Side chain changes in a nanobody against a short chain dehydrogenase

The target is a short chain dehydrogenase from leotiomyceta: MPMKRFQLMQSVNPEGLYGCVQACLPYLQQNESGRGRIITISPLIYSRCLRGKTAYAMGKSGMSALTMGLAMDFERERRTDMAITSLWPAAAIDSAATQGPQTDRSQLRVPTIFSDAVLAILKAPANVVNGHCLLDEDFLRDHAGIHDFTKYALVSGTTPRRIMPAKKPDLTVEEQADEGTRMDSTQIRAAKL

The starting binder is a nanobody of 118 residues: EVQLLESGGGEVQPGGSLRLSCAASGFTFSDYAMHWYRQAPGKQREWVSTITFDGDANYAESVKGRFTISRDNAKNTLYLQMSSLRAEDTAVYYCARLPKYFRTGDVWGQGTLVTVKP

Predicted structure:
Amino acid sequence: MPMKRFQLMQSVNPEGLYGCVQACLPYLQQNESGRGRIITISPLIYSRCLRGKTAYAMGKSGMSALTMGLAMDFERERRTDMAITSLWPAAAIDSAATQGPQTDRSQLRVPTIFSDAVLAILKAPANVVNGHCLLDEDFLRDHAGIHDFTKYALVSGTTPRRIMPAKKPDLTVEEQADEGTRMDSTQIRAAKL
Amino acid sequence: EVQLLESGGGEVQPGGSLRLSCAASGFTFSDYAMHWYRQAPGKQREWVSTITFDGDANYAESVKGRFTISRDNAKNTLYLQMSSLRAEDTAVYYCARLPKYFRTGDVWGQGTLVTVKP
Repeated sequence: MPMKRFQLMQSVNPEGLYGCVQACLPYLQQNESGRGRIITISPLIYSRCLRGKTAYAMGKSGMSALTMGLAMDFERERRTDMAITSLWPAAAIDSAATQGPQTDRSQLRVPTIFSDAVLAILKAPANVVNGHCLLDEDFLRDHAGIHDFTKYALVSGTTPRRIMPAKKPDLTVEEQADEGTRMDSTQIRAAKL
Repeated sequence: EVQLLESGGGEVQPGGSLRLSCAASGFTFSDYAMHWYRQAPGKQREWVSTITFDGDANYAESVKGRFTISRDNAKNTLYLQMSSLRAEDTAVYYCARLPKYFRTGDVWGQGTLVTVKP
């Protein structure tokens, strides 16, 4: 992949998200209801989506890191009214990205599974969704009790395969004394050189 | 510390009724969807019912019309009212709060045994 194309991908996904969050966050924090919501379209890091898509996956992973990090800031600042959440499809969805002539349509879901998941996230209490990288199917099952997803198959009678892991790892680690402290690493780097 | 504690299991005749309870502590109960699962001897654990944070209920087809899930957010308690019980309902019943991705795992109770005598 040419360096110029790589730079474009990073400027659209992670840098674009960072810029949008920076511009919008003051207004989300000041709204009358006190309820600010950010949903990022970024995947779990543990998926097979990395193969042949490294530069894309790097950008999307950065968006998920932003999601988790900003969510921790909300928690430590006691912003219980704020949430940032990432959402990704568990199986491929019929979209412009999947409209190629070689696409196996029997492996696609209709977009309404994703929009149903977005709506469920927006309705959920902040602490249920803040800092989570969710899959549409899994959130609908775990939060709304939906266990039959055949209604979302694009081609009736098919069973689109998952492209994302069904079981997530336990990522719990002991908190460190300096965790949650905002640091300016440019000053630290200057000192080390 | 997050805990779930089931109670109300026991022996019952076919066609009988039981009410299971699940006492929750250590988290904001009213914010979460809550679930009942069951596991018969030698079988995989299966979903029974879910109630959303705002009270919408969903049921497995095998129990629809016979079981009723409910919650009392003031008491931090989940319920399962079981009626028209059958021998195939014999299982250990678990309440659960299922995982949030990347931050927390599943929370399960220890289970309560329901036995429907043949």

The nanobody's CDR1 and CDR2 loops meet target residues K123 to V128 and D142 to H147, both a mix of helix and loop. CDR3 reaches toward the target's H132 strand and nearby M68, K168 and L171. Numbering runs sequentially along each chain and follows no antibody scheme.

All structures and outcomes here come from computational prediction, and none is measured. Each step changes the template, meaning the best binder so far.

What happens with F to Y at position 102? This CDR3 phenylalanine lies against target L44, Y46, M68, C133 and L171. Predicted binding is essentially unchanged, and the template stays. Tyrosine keeps the contacts with M68 and L171, which suggests that the others contribute little.

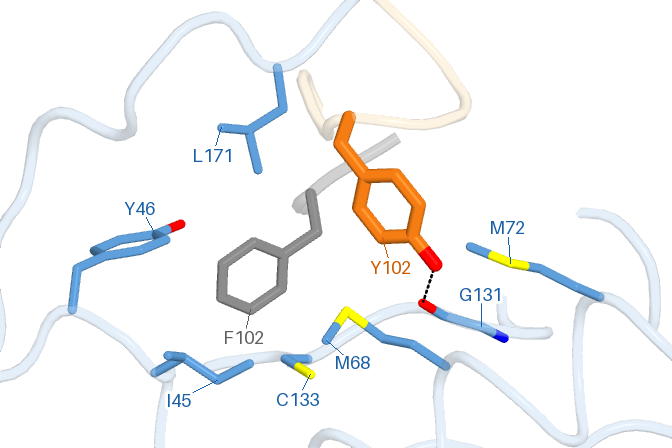
F to Y at position 102, with the old side chain gray, the new one orange and target residues, including Y46, M68 and L171, blue. Throughout, dashed lines are the polar contacts of just the one model drawn; the description keeps to bonds found in a majority of the models.

How does F to L at position 53 fare? The CDR2 ring sits among target K123, A124, P125 and H143. Predicted binding is greatly reduced, so phenylalanine stays. The variant cannot be placed reliably on the target, leaving its contacts unknown. Leucine is hydrophobic too, but may lack the broad, flat face that fits this patch.

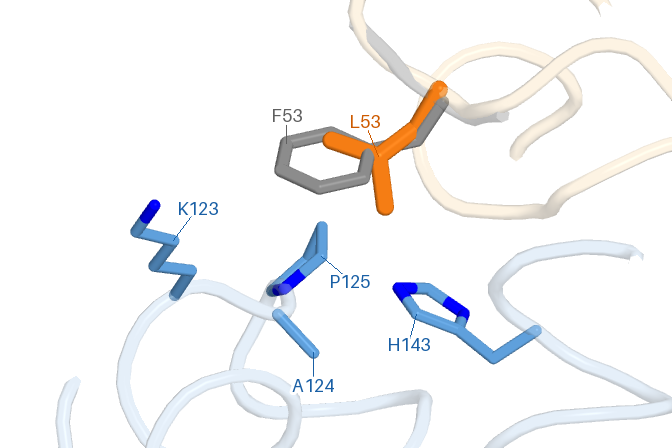
F to L at position 53, overlaid on the template's pose beside target K123, A124, P125 and H143.

What about D to E at position 31 with F to W at position 53? Binder D31, in CDR1, touches target P125 and hydrogen bonds to N127, while binder F53 occupies the neighboring patch. The pair is inferior by the score and is set aside. No dependable pose emerges. Both changes keep the general chemistry but add size, so a poorer fit is plausible at either position.

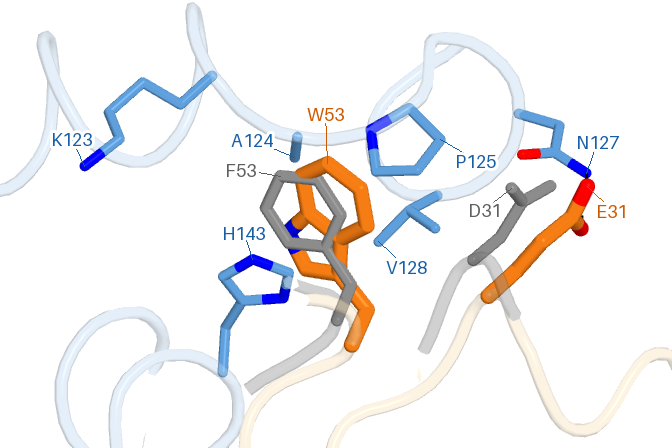
D to E at position 31 and F to W at position 53, near target P125, N127 and H143.

What follows from D to L at position 31 with F to Y at position 53? The original residues share target P125, with the aspartate bonding to N127 and the ring reaching H143. This combination is predicted to be severely damaging, and the template stands. The binding geometry is again uncertain. Leucine cannot make the side chain hydrogen bond, and tyrosine's hydroxyl may crowd its patch, but the two effects cannot be separated.

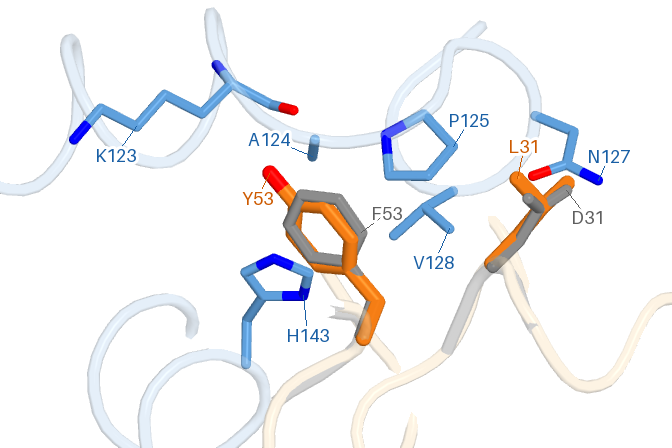
D to L at position 31 and F to Y at position 53, overlaid on the template's pose near target P125, N127 and H143.

What does N to H at position 58 do? This CDR2 asparagine hydrogen bonds to the backbone of target A144 and rests against G145. Predicted binding is improved, and the variant becomes the template. Histidine preserves both interactions, while elsewhere binder R103 gains contact with target M72. The ring may cover the backbone more fully, though the local contacts do not explain the gain.

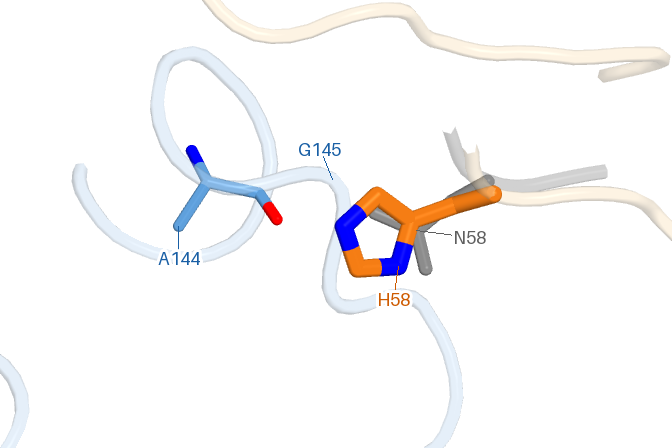
N to H at position 58, beside target A144 and G145.

How do Y to I at position 32 and Y to F at position 101 fare together? Binder Y32 leans on target V128. In this template, binder Y101 touches target L134 and F139, and its backbone hydrogen bonds to K168. The variant is far inferior by the score and is dropped. Isoleucine only grazes V128, phenylalanine shifts to target Y46, K168 and L171, and binder R103 loses target M72. Either poorer cover of V128 or the rearranged CDR3 could be responsible.

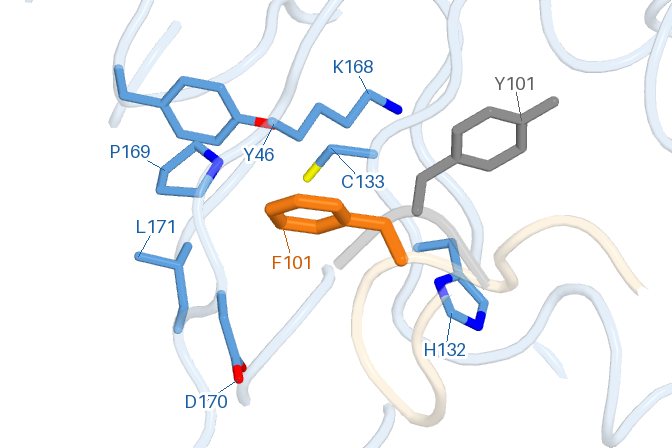
Y to F at position 101, with target Y46, H132, K168 and L171.

What does F to Y at position 102 do with binder H58 in place? The phenylalanine now contacts target M68 and L171. The change is again predicted to be tolerated, without displacing the template. Tyrosine retains only M68, another sign that the exact packing of this ring may matter little.

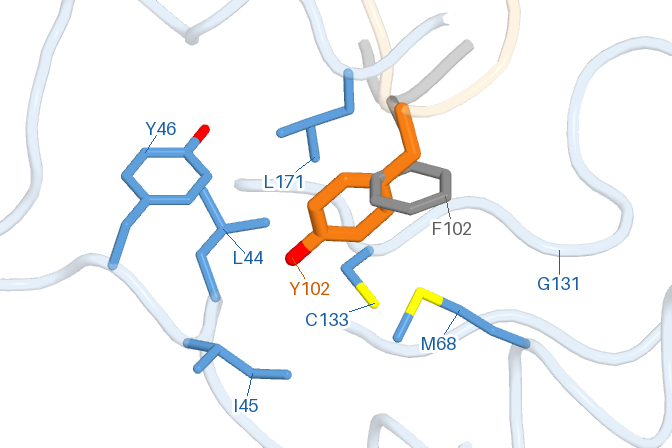
F to Y at position 102, among target L44, Y46, M68 and L171.

What comes of Y to N at position 101 with F to D at position 102? The tyrosine meets target L134, F139 and, through its backbone, K168; the phenylalanine meets M68 and L171. The pair is predicted to be advantageous, and both changes enter the template. Asparagine settles against target H132, while aspartate only brushes H132, K168, L171 and T172. Binder R103 loses target M72. Smaller polar residues may suit this edge, with the acid perhaps favored near K168, but neither change can be credited alone.

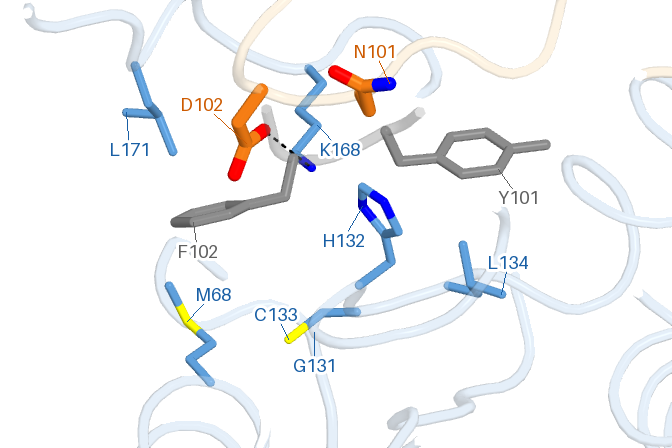
Y to N at position 101 and F to D at position 102, near target M68, H132, K168 and L171.

What about Y to V at position 32 with R to L at position 103? The tyrosine covers target V128, and the arginine forms a salt bridge with target E75. Predicted binding is sharply reduced, so neither change is kept. Valine finds no lasting contact, leucine lies against target L171, and binder K100 moves against target V128. Losing the ring or the salt bridge could explain the result, although both steps that shrink position 32 fare badly.

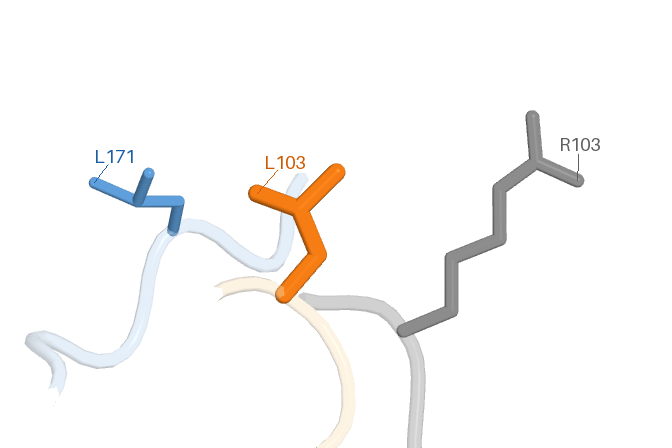
R to L at position 103 beside target L171, with the template overlaid on the new pose.

What is the effect of P to G at position 99? This CDR3 proline presses against target D142. Glycine is superior by the score and is carried forward. It hardly reaches D142, and binder D31 loses its packing against target N127, so added contact is not the explanation. A more flexible backbone may let the loop settle with less strain.

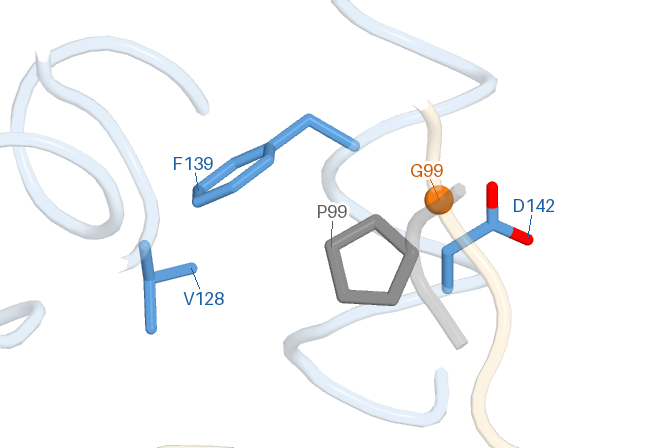
P to G at position 99, with target V128, F139 and D142.

How does T to N at position 50 turn out? The CDR2 threonine sits against target G145. The change is predicted to be highly damaging, and threonine remains. Asparagine makes only glancing contact with target R141 and G145, and binder H58 loses its hydrogen bond to the target A144 backbone. The compact, branched threonine probably lets this part of the binder seat closely against the target loop.

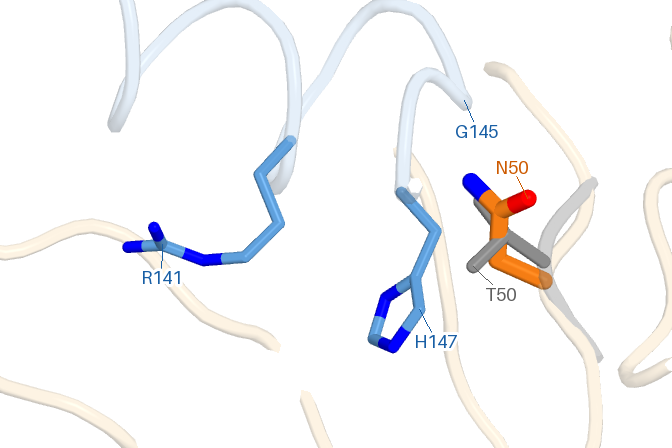
T to N at position 50, near target R141, G145 and H147.

What happens with G to H at position 99 and K to Y at position 100? The glycine skims target D142, and the lysine's backbone hydrogen bonds to target H132. Predicted binding is about the same, so the template is retained. Histidine touches target V128 and H132 and bonds to the V128 backbone. Tyrosine keeps the H132 bond, contacts target K168 and bonds to the backbone of target P169. The cost of ordering larger side chains may offset these additions.

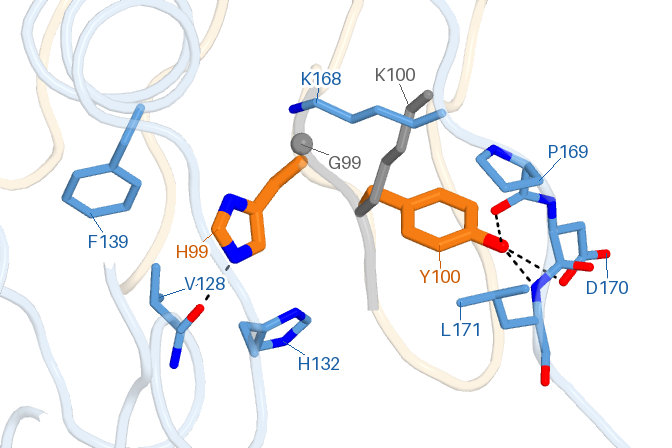
G to H at position 99 and K to Y at position 100, with target V128, H132, K168 and P169.

And K to G at position 100 with N to F at position 101? Both original residues engage target H132, the lysine through its backbone and the asparagine by packing. The pair comes out about level by the score and is not adopted. Glycine lightly touches target L134 and D142, while phenylalanine rests on target L44 and K168. The new packing may compensate for the lost contacts, or those contacts may be dispensable.

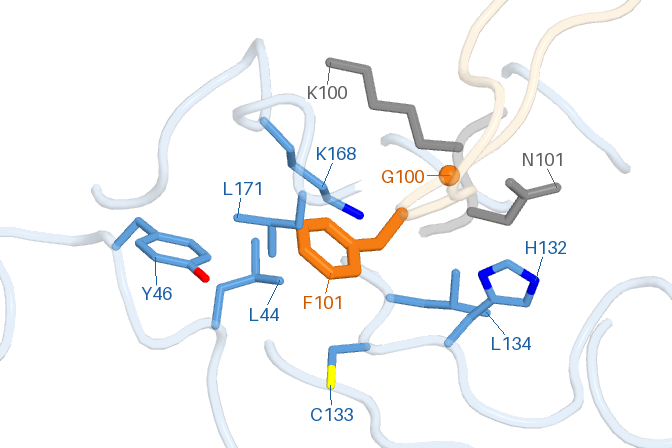
K to G at position 100 and N to F at position 101 near target L44, H132 and K168, with the template overlaid on the new pose.

What does K to G at position 100 do alone? The lysine's contact is its backbone hydrogen bond to target H132. The change is predicted to be tolerated, with no clear gain, so lysine stays. Glycine holds no steady contact with the target. This suggests that neither the lysine side chain nor that bond is essential, even without a new ring next door.

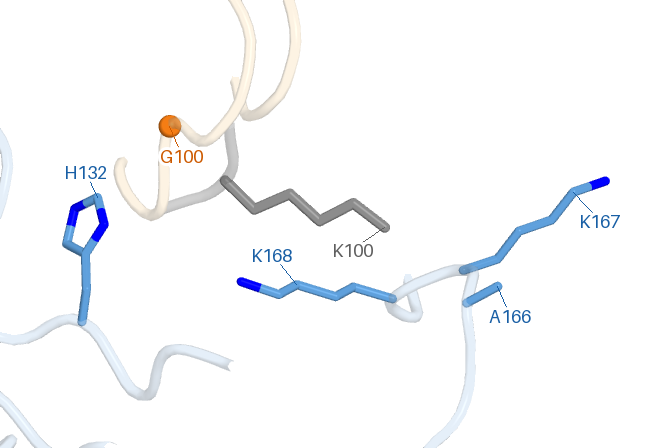
K to G at position 100, beside target H132, A166, K167 and K168.

How does R to S at position 103 fare? In the current template, the arginine only grazes target T172. Predicted binding is effectively unchanged, and the template stays. Serine makes faint contacts with target K168, P169 and D170. The earlier salt bridge to target E75 is already absent, so there is probably little to lose.

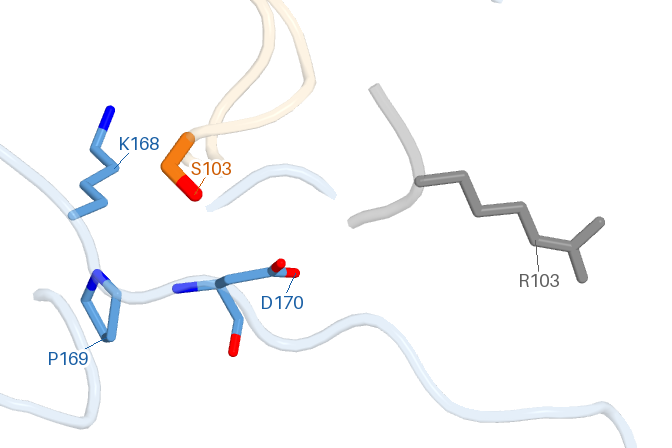
R to S at position 103 near target K168, P169 and D170, with the template overlaid on the new pose.

The best design overall carries N to H at position 58, P to G at position 99, Y to N at position 101 and F to D at position 102. It is far superior to the start by the score, and its interface is predicted with confidence.

Its sequence is: EVQLLESGGGEVQPGGSLRLSCAASGFTFSDYAMHWYRQAPGKQREWVSTITFDGDAHYAESVKGRFTISRDNAKNTLYLQMSSLRAEDTAVYYCARLGKNDRTGDVWGQGTLVTVKP

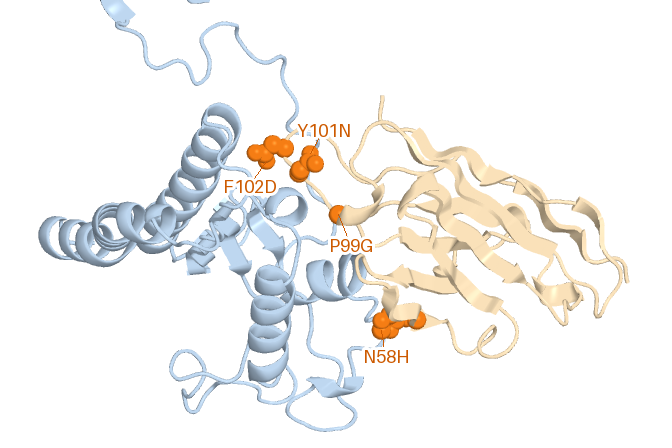
The whole final complex, with the target pale blue, the binder pale orange and side chains that differ from the start as orange spheres.

What, then, does this target want from a binder? The predictions favor a close fit in CDR2: phenylalanine at position 53 against target K123 to P125 and H143, compact threonine at 50 against G145, and histidine at 58 bonding to the A144 backbone. They also favor keeping binder D31 and Y32, which both hydrogen bond to target N127 in the best design, although neither is changed alone. Binder A33, H35, W47, T52 and L98 line target D142 to H147 but are untested.

In CDR3, the predictions favor glycine at 99 and the small polar pair of asparagine and aspartate at 101 and 102. Several alternatives across 99 to 103 are tolerated, and extra contacts there bring no clear predicted gain. The changes to avoid are leucine at 53, asparagine at 50 and, on the less certain evidence of paired changes, larger rings at 53, glutamate or leucine at 31, and smaller aliphatic side chains at 32.